# Substitutions in a nanobody against a Roadblock/LAMTOR2 domain

The target is a Roadblock/LAMTOR2 domain-containing protein from Agaricomycetes: MPAELEQTLSMLSAHRSVLGYILLSRGEQVSIIRHSGVVFEGDQGKKYAAVIRRIVESVQTGLEEDSIRFMRIRTKRHELMISPDQRYLLAVLHDPAI

The starting binder is a 118-residue nanobody: QVQLQESGGGLVQPGGSLRLSCAASGFTFGPYLDSWVRQAPGEGREWVSSIWWDGGSGYYADSVKGRFTIARDNVKNTLYLLMDSLKSDDTAVYYCARVVLLEISVSWGQGTQVTVSS

Structure prediction before any mutation:
Amino acid sequence: MPAELEQTLSMLSAHRSVLGYILLSRGEQVSIIRHSGVVFEGDQGKKYAAVIRRIVESVQTGLEEDSIRFMRIRTKRHELMISPDQRYLLAVLHDPAI
Amino acid sequence: QVQLQESGGGLVQPGGSLRLSCAASGFTFGPYLDSWVRQAPGEGREWVSSIWWDGGSGYYADSVKGRFTIARDNVKNTLYLLMDSLKSDDTAVYYCARVVLLEISVSWGQGTQVTVSS
Repeated sequence: MPAELEQTLSMLSAHRSVLGYILLSRGEQVSIIRHSGVVFEGDQGKKYAAVIRRIVESVQTGLEEDSIRFMRIRTKRHELMISPDQRYLLAVLHDPAI
Repeated sequence: QVQLQESGGGLVQPGGSLRLSCAASGFTFGPYLDSWVRQAPGEGREWVSSIWWDGGSGYYADSVKGRFTIARDNVKNTLYLLMDSLKSDDTAVYYCARVVLLEISVSWGQGTQVTVSS
């Protein structure tokens, strides 16, 4: 993993408003490259990884020649920011109120 | 890749005030987190303050809370750190950094020296 990527993830996870992040590989098999935060640990992290990938793929299928740059999903308490990259899929869960 | 340039550092007496600026050149699409980070001589880097691209309250290290204010001017694409009640312990090189989620990257400025001395 490149040093710049490590530095980026470290800065995100240290920020007080960030509840966690999950970094996924692209491809047919979902692989969790890195995660932070209790919400993304263990079996729950695997469930989120599968769901996040499915959401991105479903939306991308509905777009013809366009592509997703980022997605924001606001829930009652939190916001999930999803940034698909060609190599990775990064999802950051944060509390916009704090 | 965005380029960041700090300015506004200088020599100031204890109790004084300074305003640091971080001008961003280039457009950043999507979510980003702007931060101020400082490094005193012989020390590691210490996070000072951060703010998300879409506003909201700034976040502060306990050591500066109540004395420093982070702000952003979206029209000028410029990040600020307003520093009040400066102490000798605030002496450091201050860097701005932008974490860009879409690119999964961080950009750093070159730093601006702040010296608090009588």

The target site includes a helical stretch carrying L5, T8, M11 and L12, followed by a polar loop of H15, R16 and S17. Its strands contribute R72, M81, S83, Y88 and L90, and another loop presents R69 and F70.

All structures and binding outcomes here are computed, not measured in the lab. Numbering is sequential along each chain, without an antibody scheme, and substitutions are always in the binder, whose binding loops are CDR1, CDR2 and CDR3. Each candidate is made from, and compared with, the best design so far. Initially that is the starting design, which cannot be placed reliably on the target.

## Candidate 1: L33N+V99I+L102M+I104T

L33N+V99I+L102M+I104T is probably a neutral change for predicted binding. These substitutions alter CDR1 and CDR3, but the binder has no dependable placement before or after, so there are no contacts to interpret. The starting design stays.

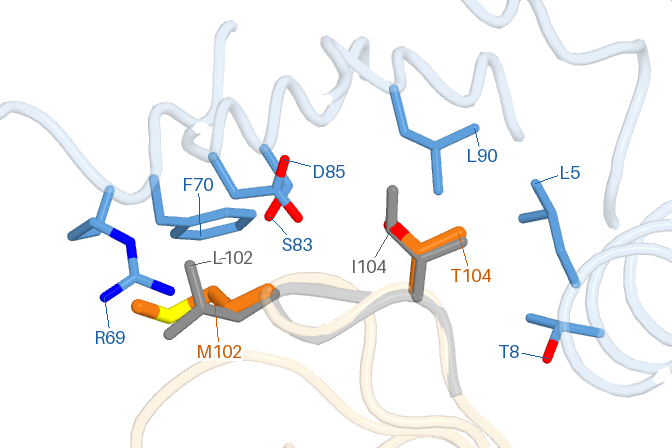
I104T and L102M near target T8, R69, F70 and L90, with old side chains gray, new ones orange and target residues blue. Dashes in these pictures mark polar contacts in a single prediction; the text goes by what most predictions agree on, which may be fewer bonds.

## Candidate 2: Y59N

The computed binding call for Y59N is a large gain. The binder now adopts a definite position, with N59 in CDR2 hydrogen-bonding to target H15 and to the backbone of target R16 and S17. A short amide that both donates and accepts hydrogen bonds plausibly fits this polar loop better than a bulky ring. Y59N is carried forward.

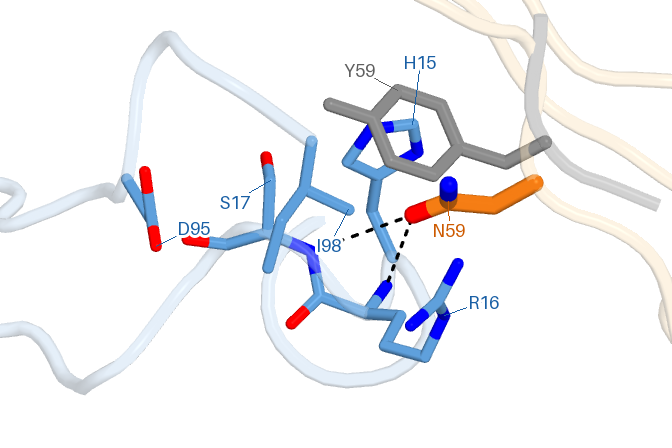
Y59N beside target H15, R16 and S17.

## Candidate 3: L102G+V106L

Introduced into this binder, L102G+V106L is a predicted improvement. In CDR3, glycine gives up most of L102's contact with target R69 and F70. L106 lies against target Q7 and T8, where V106 touched the former and made a backbone hydrogen bond to the latter.

Elsewhere, binder F29 reaches target R69, while binder W53 leaves target M81. Neither substitution can take sole credit, and both are kept.

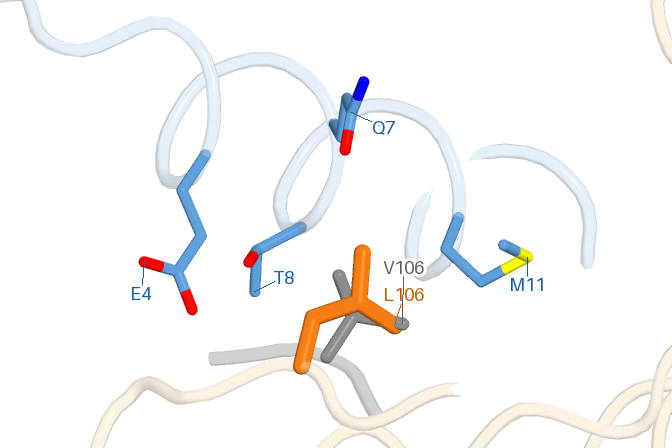
V106L beside target Q7, T8 and M11.

## Candidate 4: P31Q+S35K+V99T+I104N

In silico, P31Q+S35K+V99T+I104N should lower affinity sharply. No reliable placement survives. The original residues touch largely nonpolar surface, including target F70, M11, L12 and L90, so added polarity and charge may be poorly tolerated, though no single culprit is isolated.

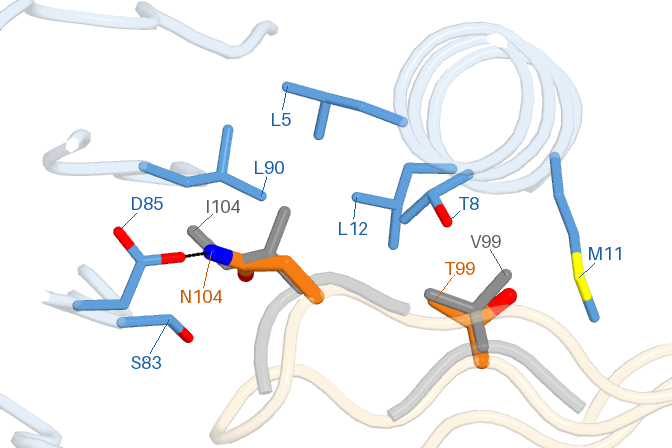
I104N and V99T near target T8, M11, L12 and L90.

## Candidate 5: I104V

For I104V, the predicted call is worse. Binder I104 touches target S83 and L90, and valine, one carbon smaller, retains only the latter. A new contact between binder L106 and target M11 apparently does not compensate in this background.

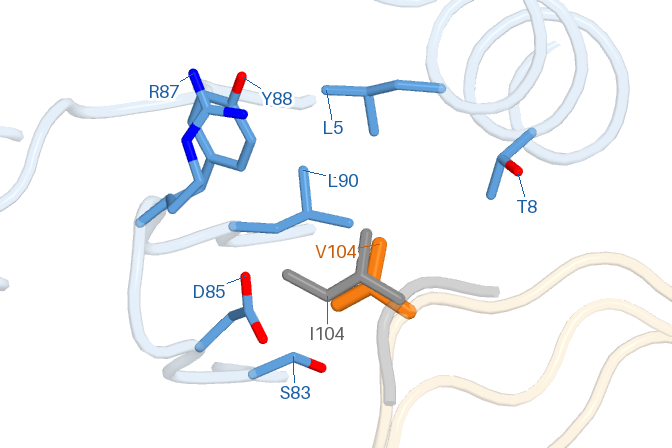
I104V near target S83, Y88 and L90.

## Candidate 6: L33T

L33T probably makes a worse binder, by prediction. L33 in CDR1 rests against target L12 and H15, whereas threonine only grazes the leucine. The shorter, more polar side chain seems to leave this patch less well covered.

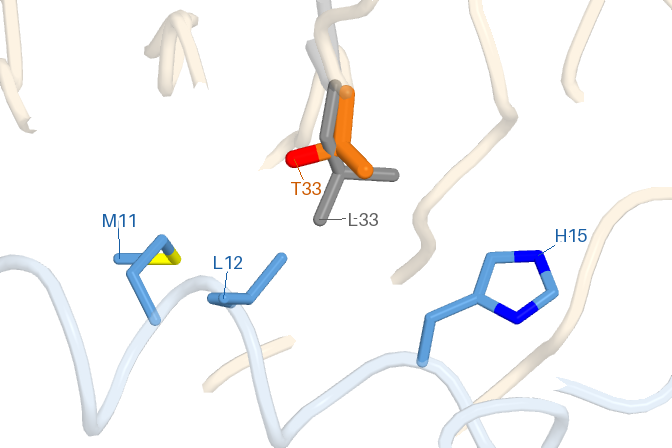
L33T near target M11, L12 and H15.

## Candidate 7: F29D

The computed binding call for F29D is essentially no change. The phenyl ring lying against target R69 gives way to a carboxylate that forms a salt bridge with it. Both chemistries suit arginine, and the trade appears about even. F29D is not adopted here.

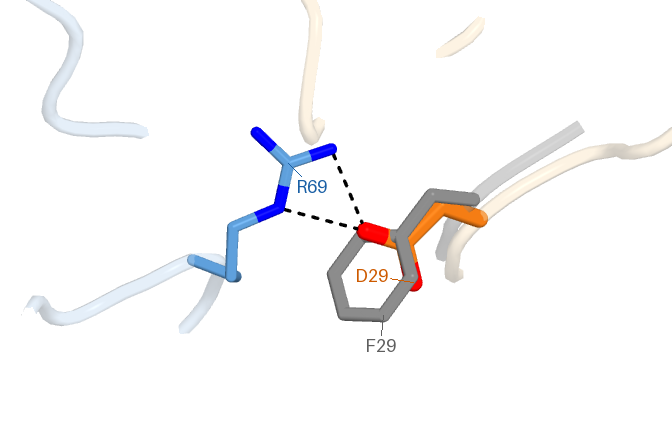
F29D beside target R69.

## Candidate 8: W52F+V99M+E103K+I104F

In this binder, W52F+V99M+E103K+I104F is a large predicted setback, and the docking becomes uncertain. Phenylalanine cannot supply binder W52's hydrogen bond to target S17. The CDR3 substitutions also enlarge interface side chains and reverse a charge near target R69 and D85, so several causes are possible.

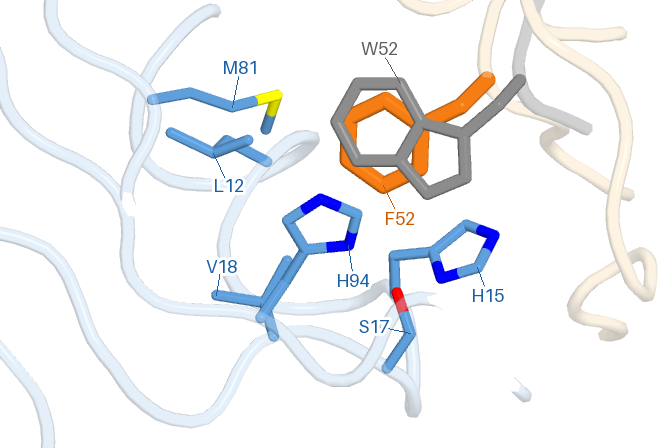
W52F near target H15, S17 and M81.

## Candidate 9: L33S

In silico, L33S should lower affinity. Serine stays against target H15 and adds a hydrogen bond to it, but loses target L12. As with threonine, reduced nonpolar contact is a likely cost in this design, and the new bond does not appear to repay it.

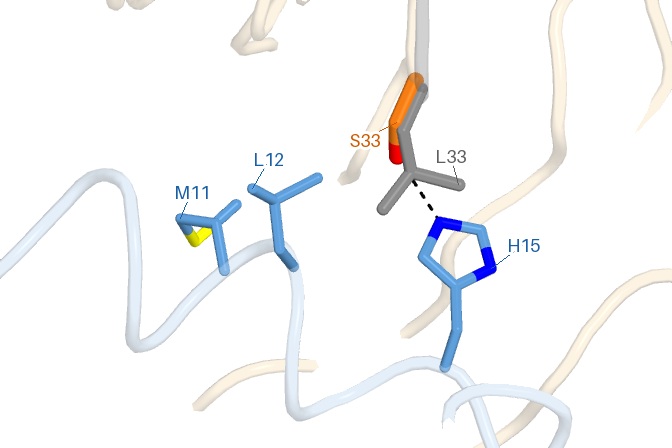
L33S near target L12 and H15.

## Candidate 10: W52S

For W52S, the predicted call is far worse. Binder W52 spans target H15 and M81 while hydrogen-bonding to target S17; with serine, the complex has no trustworthy arrangement. A small hydroxyl group seems unable to stand in for the broad indole ring.

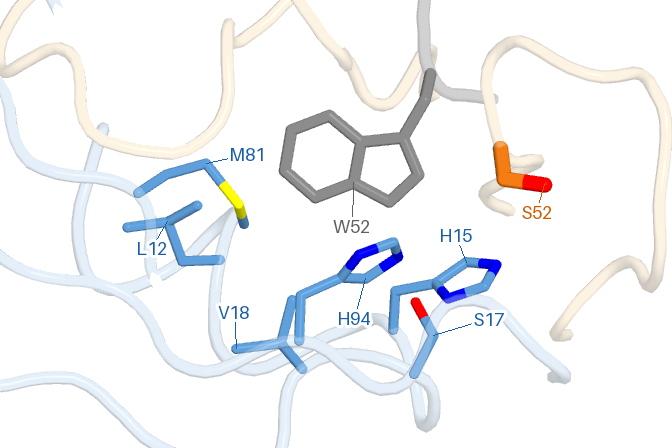
W52S near target H15, S17 and M81.

## Candidate 11: L33W+S50K+I51L+D54L

L33W+S50K+I51L+D54L is expected to make a much worse binder. It cannot be positioned with confidence. D54L removes the charge behind a salt bridge to target R72, and the larger residues at binder positions 33 and 50 may crowd target H15, but these effects are not separable.

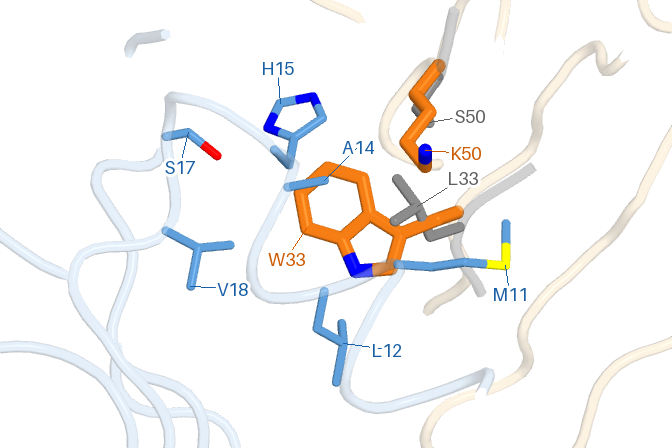
L33W and S50K near target M11, L12 and H15.

## Candidate 12: F29D+L33T+G55S+I104V

The computed binding call for F29D+L33T+G55S+I104V is a gain. Where I104 touched target S83 and L90, V104 nestles among target L5, T8, L9, Y88 and L90, a mostly hydrophobic pocket between helix and strands. Binder D29 forms a salt bridge with target R69, binder T33 only brushes target L12 and H15, and binder S55 makes no lasting contact.

Binder W53 gains target F70 and M81, although binder V99 and L101 lose target L12. Alone, L33T and I104V are each unfavorable and F29D is neutral, so the combination may let the binder seat differently. The contacts do not reveal what G55S contributes. All four are carried forward.

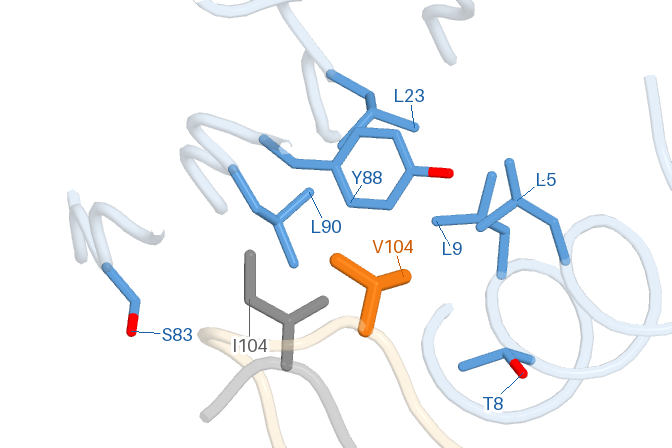
I104V among target L5, T8, L9, Y88 and L90.

## Candidate 13: T33L+G102L

Introduced into this design, T33L+G102L is a predicted setback. L33 regains target L12 and H15, and L102 leans on target R69, S83 and D85. However, G102's backbone hydrogen bond to target S83 disappears, binder W52 loses target V18, and binder V104 loses target L9. The extra bulk may disturb the fit elsewhere.

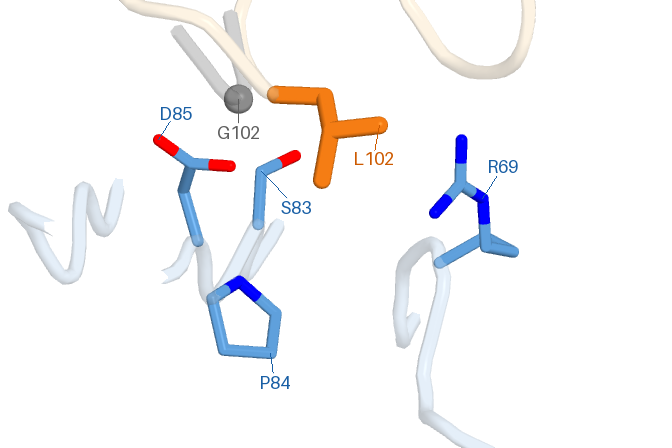
G102L near target R69, S83 and D85.

## Candidate 14: W52S

In silico, W52S should lower affinity greatly in this background too. Binder W52 now touches target L12, H15, V18 and M81 and still hydrogen-bonds to target S17. Serine again leaves the placement unresolved, suggesting that the tryptophan is an anchor.

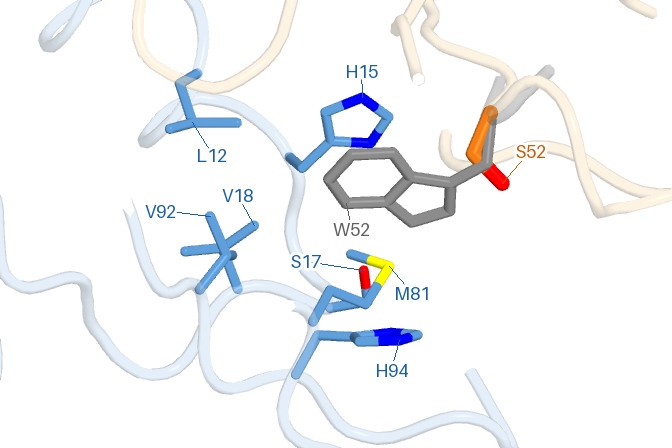
W52S, laid onto the earlier design's pose, near target L12, H15, V18 and M81.

## Candidate 15: S50Y+W52D+N59S+V104I

For S50Y+W52D+N59S+V104I, the predicted call is far worse. The binder shifts, and although Y50 gains a hydrogen bond to the backbone of target R16, D52 and S59 merely skim that loop. I104 meets target S83 and L90 without reaching the helix. Losing W52 is a plausible contributor, given its earlier replacements.

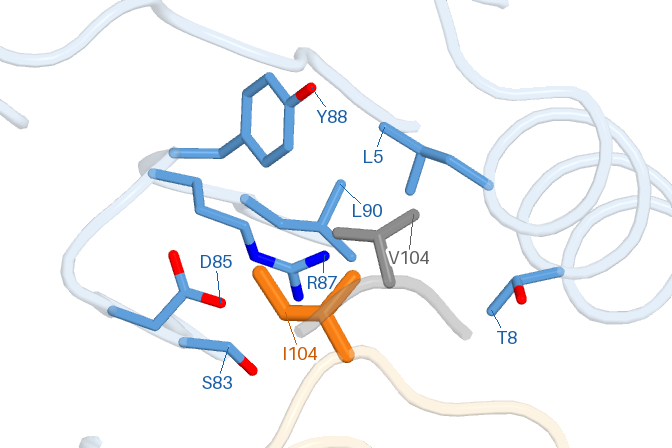
V104I near target L5, S83 and L90.

## Candidate 16: W52Y

W52Y probably makes a much worse binder, as modelled. Of tryptophan's partners, tyrosine keeps only target H15. The hydrogen bonds from binder N59 to target H15 and from binder G102 to target S83 also vanish. Aromatic character alone seems insufficient; the indole's size and hydrogen-bond geometry probably matter.

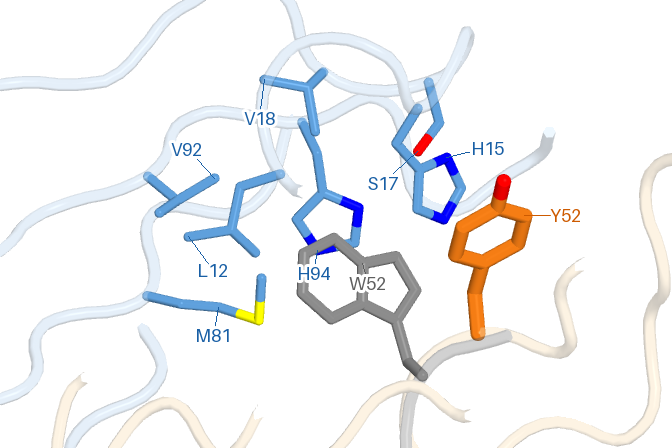
W52Y near target H15, S17, V18 and M81.

## Candidate 17: P31L+S50R+D54G+V99L

The computed binding call for P31L+S50R+D54G+V99L is a large loss. No dependable complex emerges. Glycine cannot maintain the salt bridge to target R72, and the other substitutions add bulk where the binder already meets target F70, H15, T8 and M11. Lost charge pairing, crowding or both could be responsible.

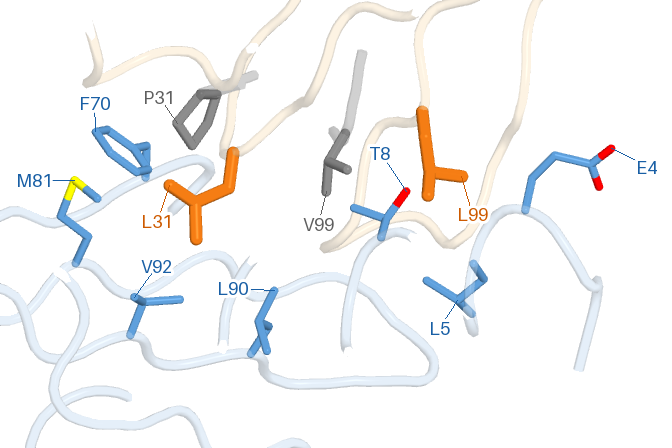
P31L and V99L near target T8, F70 and M81.

## Candidate 18: T33L+V104I

In this binder, T33L+V104I is a predicted setback. L33 again rests against target L12 and H15, but I104 withdraws from the helix to lie against target S83, D85 and L90. Binder W52 loses target V18, and binder W53 loses target F70. Since D29 and S55 remain, this reversal suggests that the smaller pair, T33 and V104, contributes to the earlier gain.

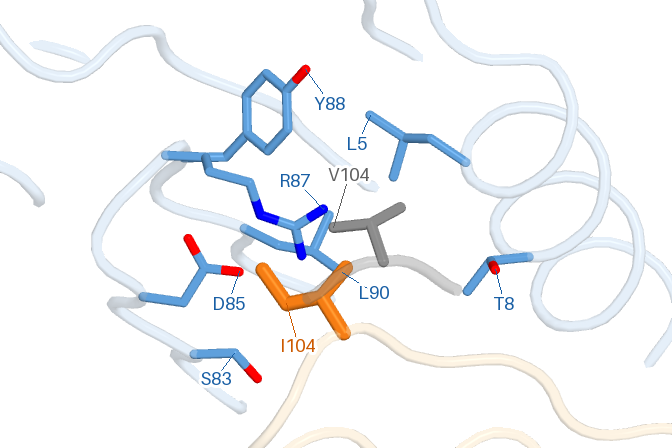
V104I near target S83, D85 and L90.

## Candidate 19: W53T+D54E+N59Y+G102H

In silico, W53T+D54E+N59Y+G102H should lower affinity sharply. E54 preserves the salt bridge to target R72, and H102 the backbone hydrogen bond to target S83. However, T53 loses target F70 and M81, while Y59 lies against target H15, S17 and I98 without asparagine's hydrogen bonds. These losses are the likelier causes, though neither is isolated here.

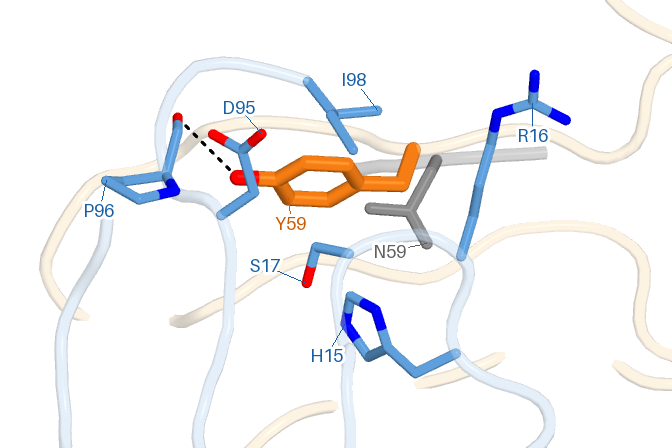
N59Y near target H15, R16, S17 and I98.

## The final design

The best design overall is candidate 12, which carries F29D+L33T+G55S+Y59N+L102G+I104V+V106L and is predicted to bind far better than the start, through a confidently modelled interface.

Its sequence is: QVQLQESGGGLVQPGGSLRLSCAASGFTDGPYTDSWVRQAPGEGREWVSSIWWDSGSGNYADSVKGRFTIARDNVKNTLYLLMDSLKSDDTAVYYCARVVLGEVSLSWGQGTQVTVSS

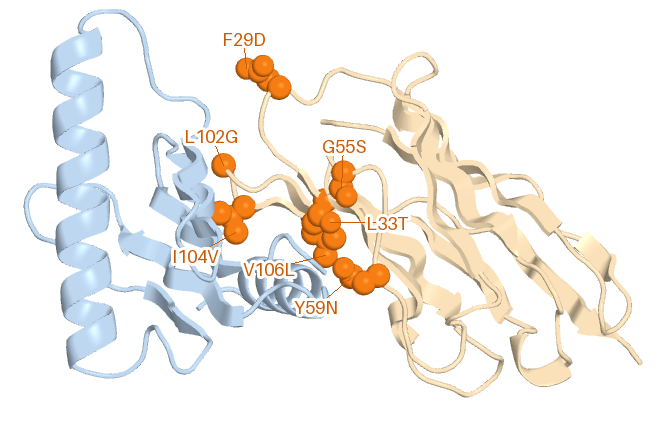
The whole final complex, with the target pale blue, the binder pale orange and side chains that differ from the start as orange spheres.

## What this target wants from a binder

The predictions most clearly favor tryptophan at binder position 52 and asparagine at 59. Together they hydrogen-bond to the target's H15–S17 loop, while the indole covers the hydrophobic surface beside it. An aromatic residue at binder position 53 against target F70 and M81, and an acid at 54 opposite target R72, also look suitable, though neither is tested alone.

Along the target helix, the favored design uses aliphatic side chains at binder positions 99, 104 and 106, with framework V37 and W108 also meeting target M11. It pairs valine at 104 with threonine at 33 and keeps glycine at 102, whose backbone bonds to target S83. The preference at 33 and 104 depends on context, since shrinking either alone is unfavorable. Binder position 29 accepts either phenylalanine or aspartate against target R69.

The predictions argue against replacing binder W52 or restoring tyrosine at 59. Less directly, they disfavor combinations that add bulk or positive charge near target M11 and H15, or polar groups against the hydrophobic patches. They favor the fit of the whole interface over an extra contact at any one position.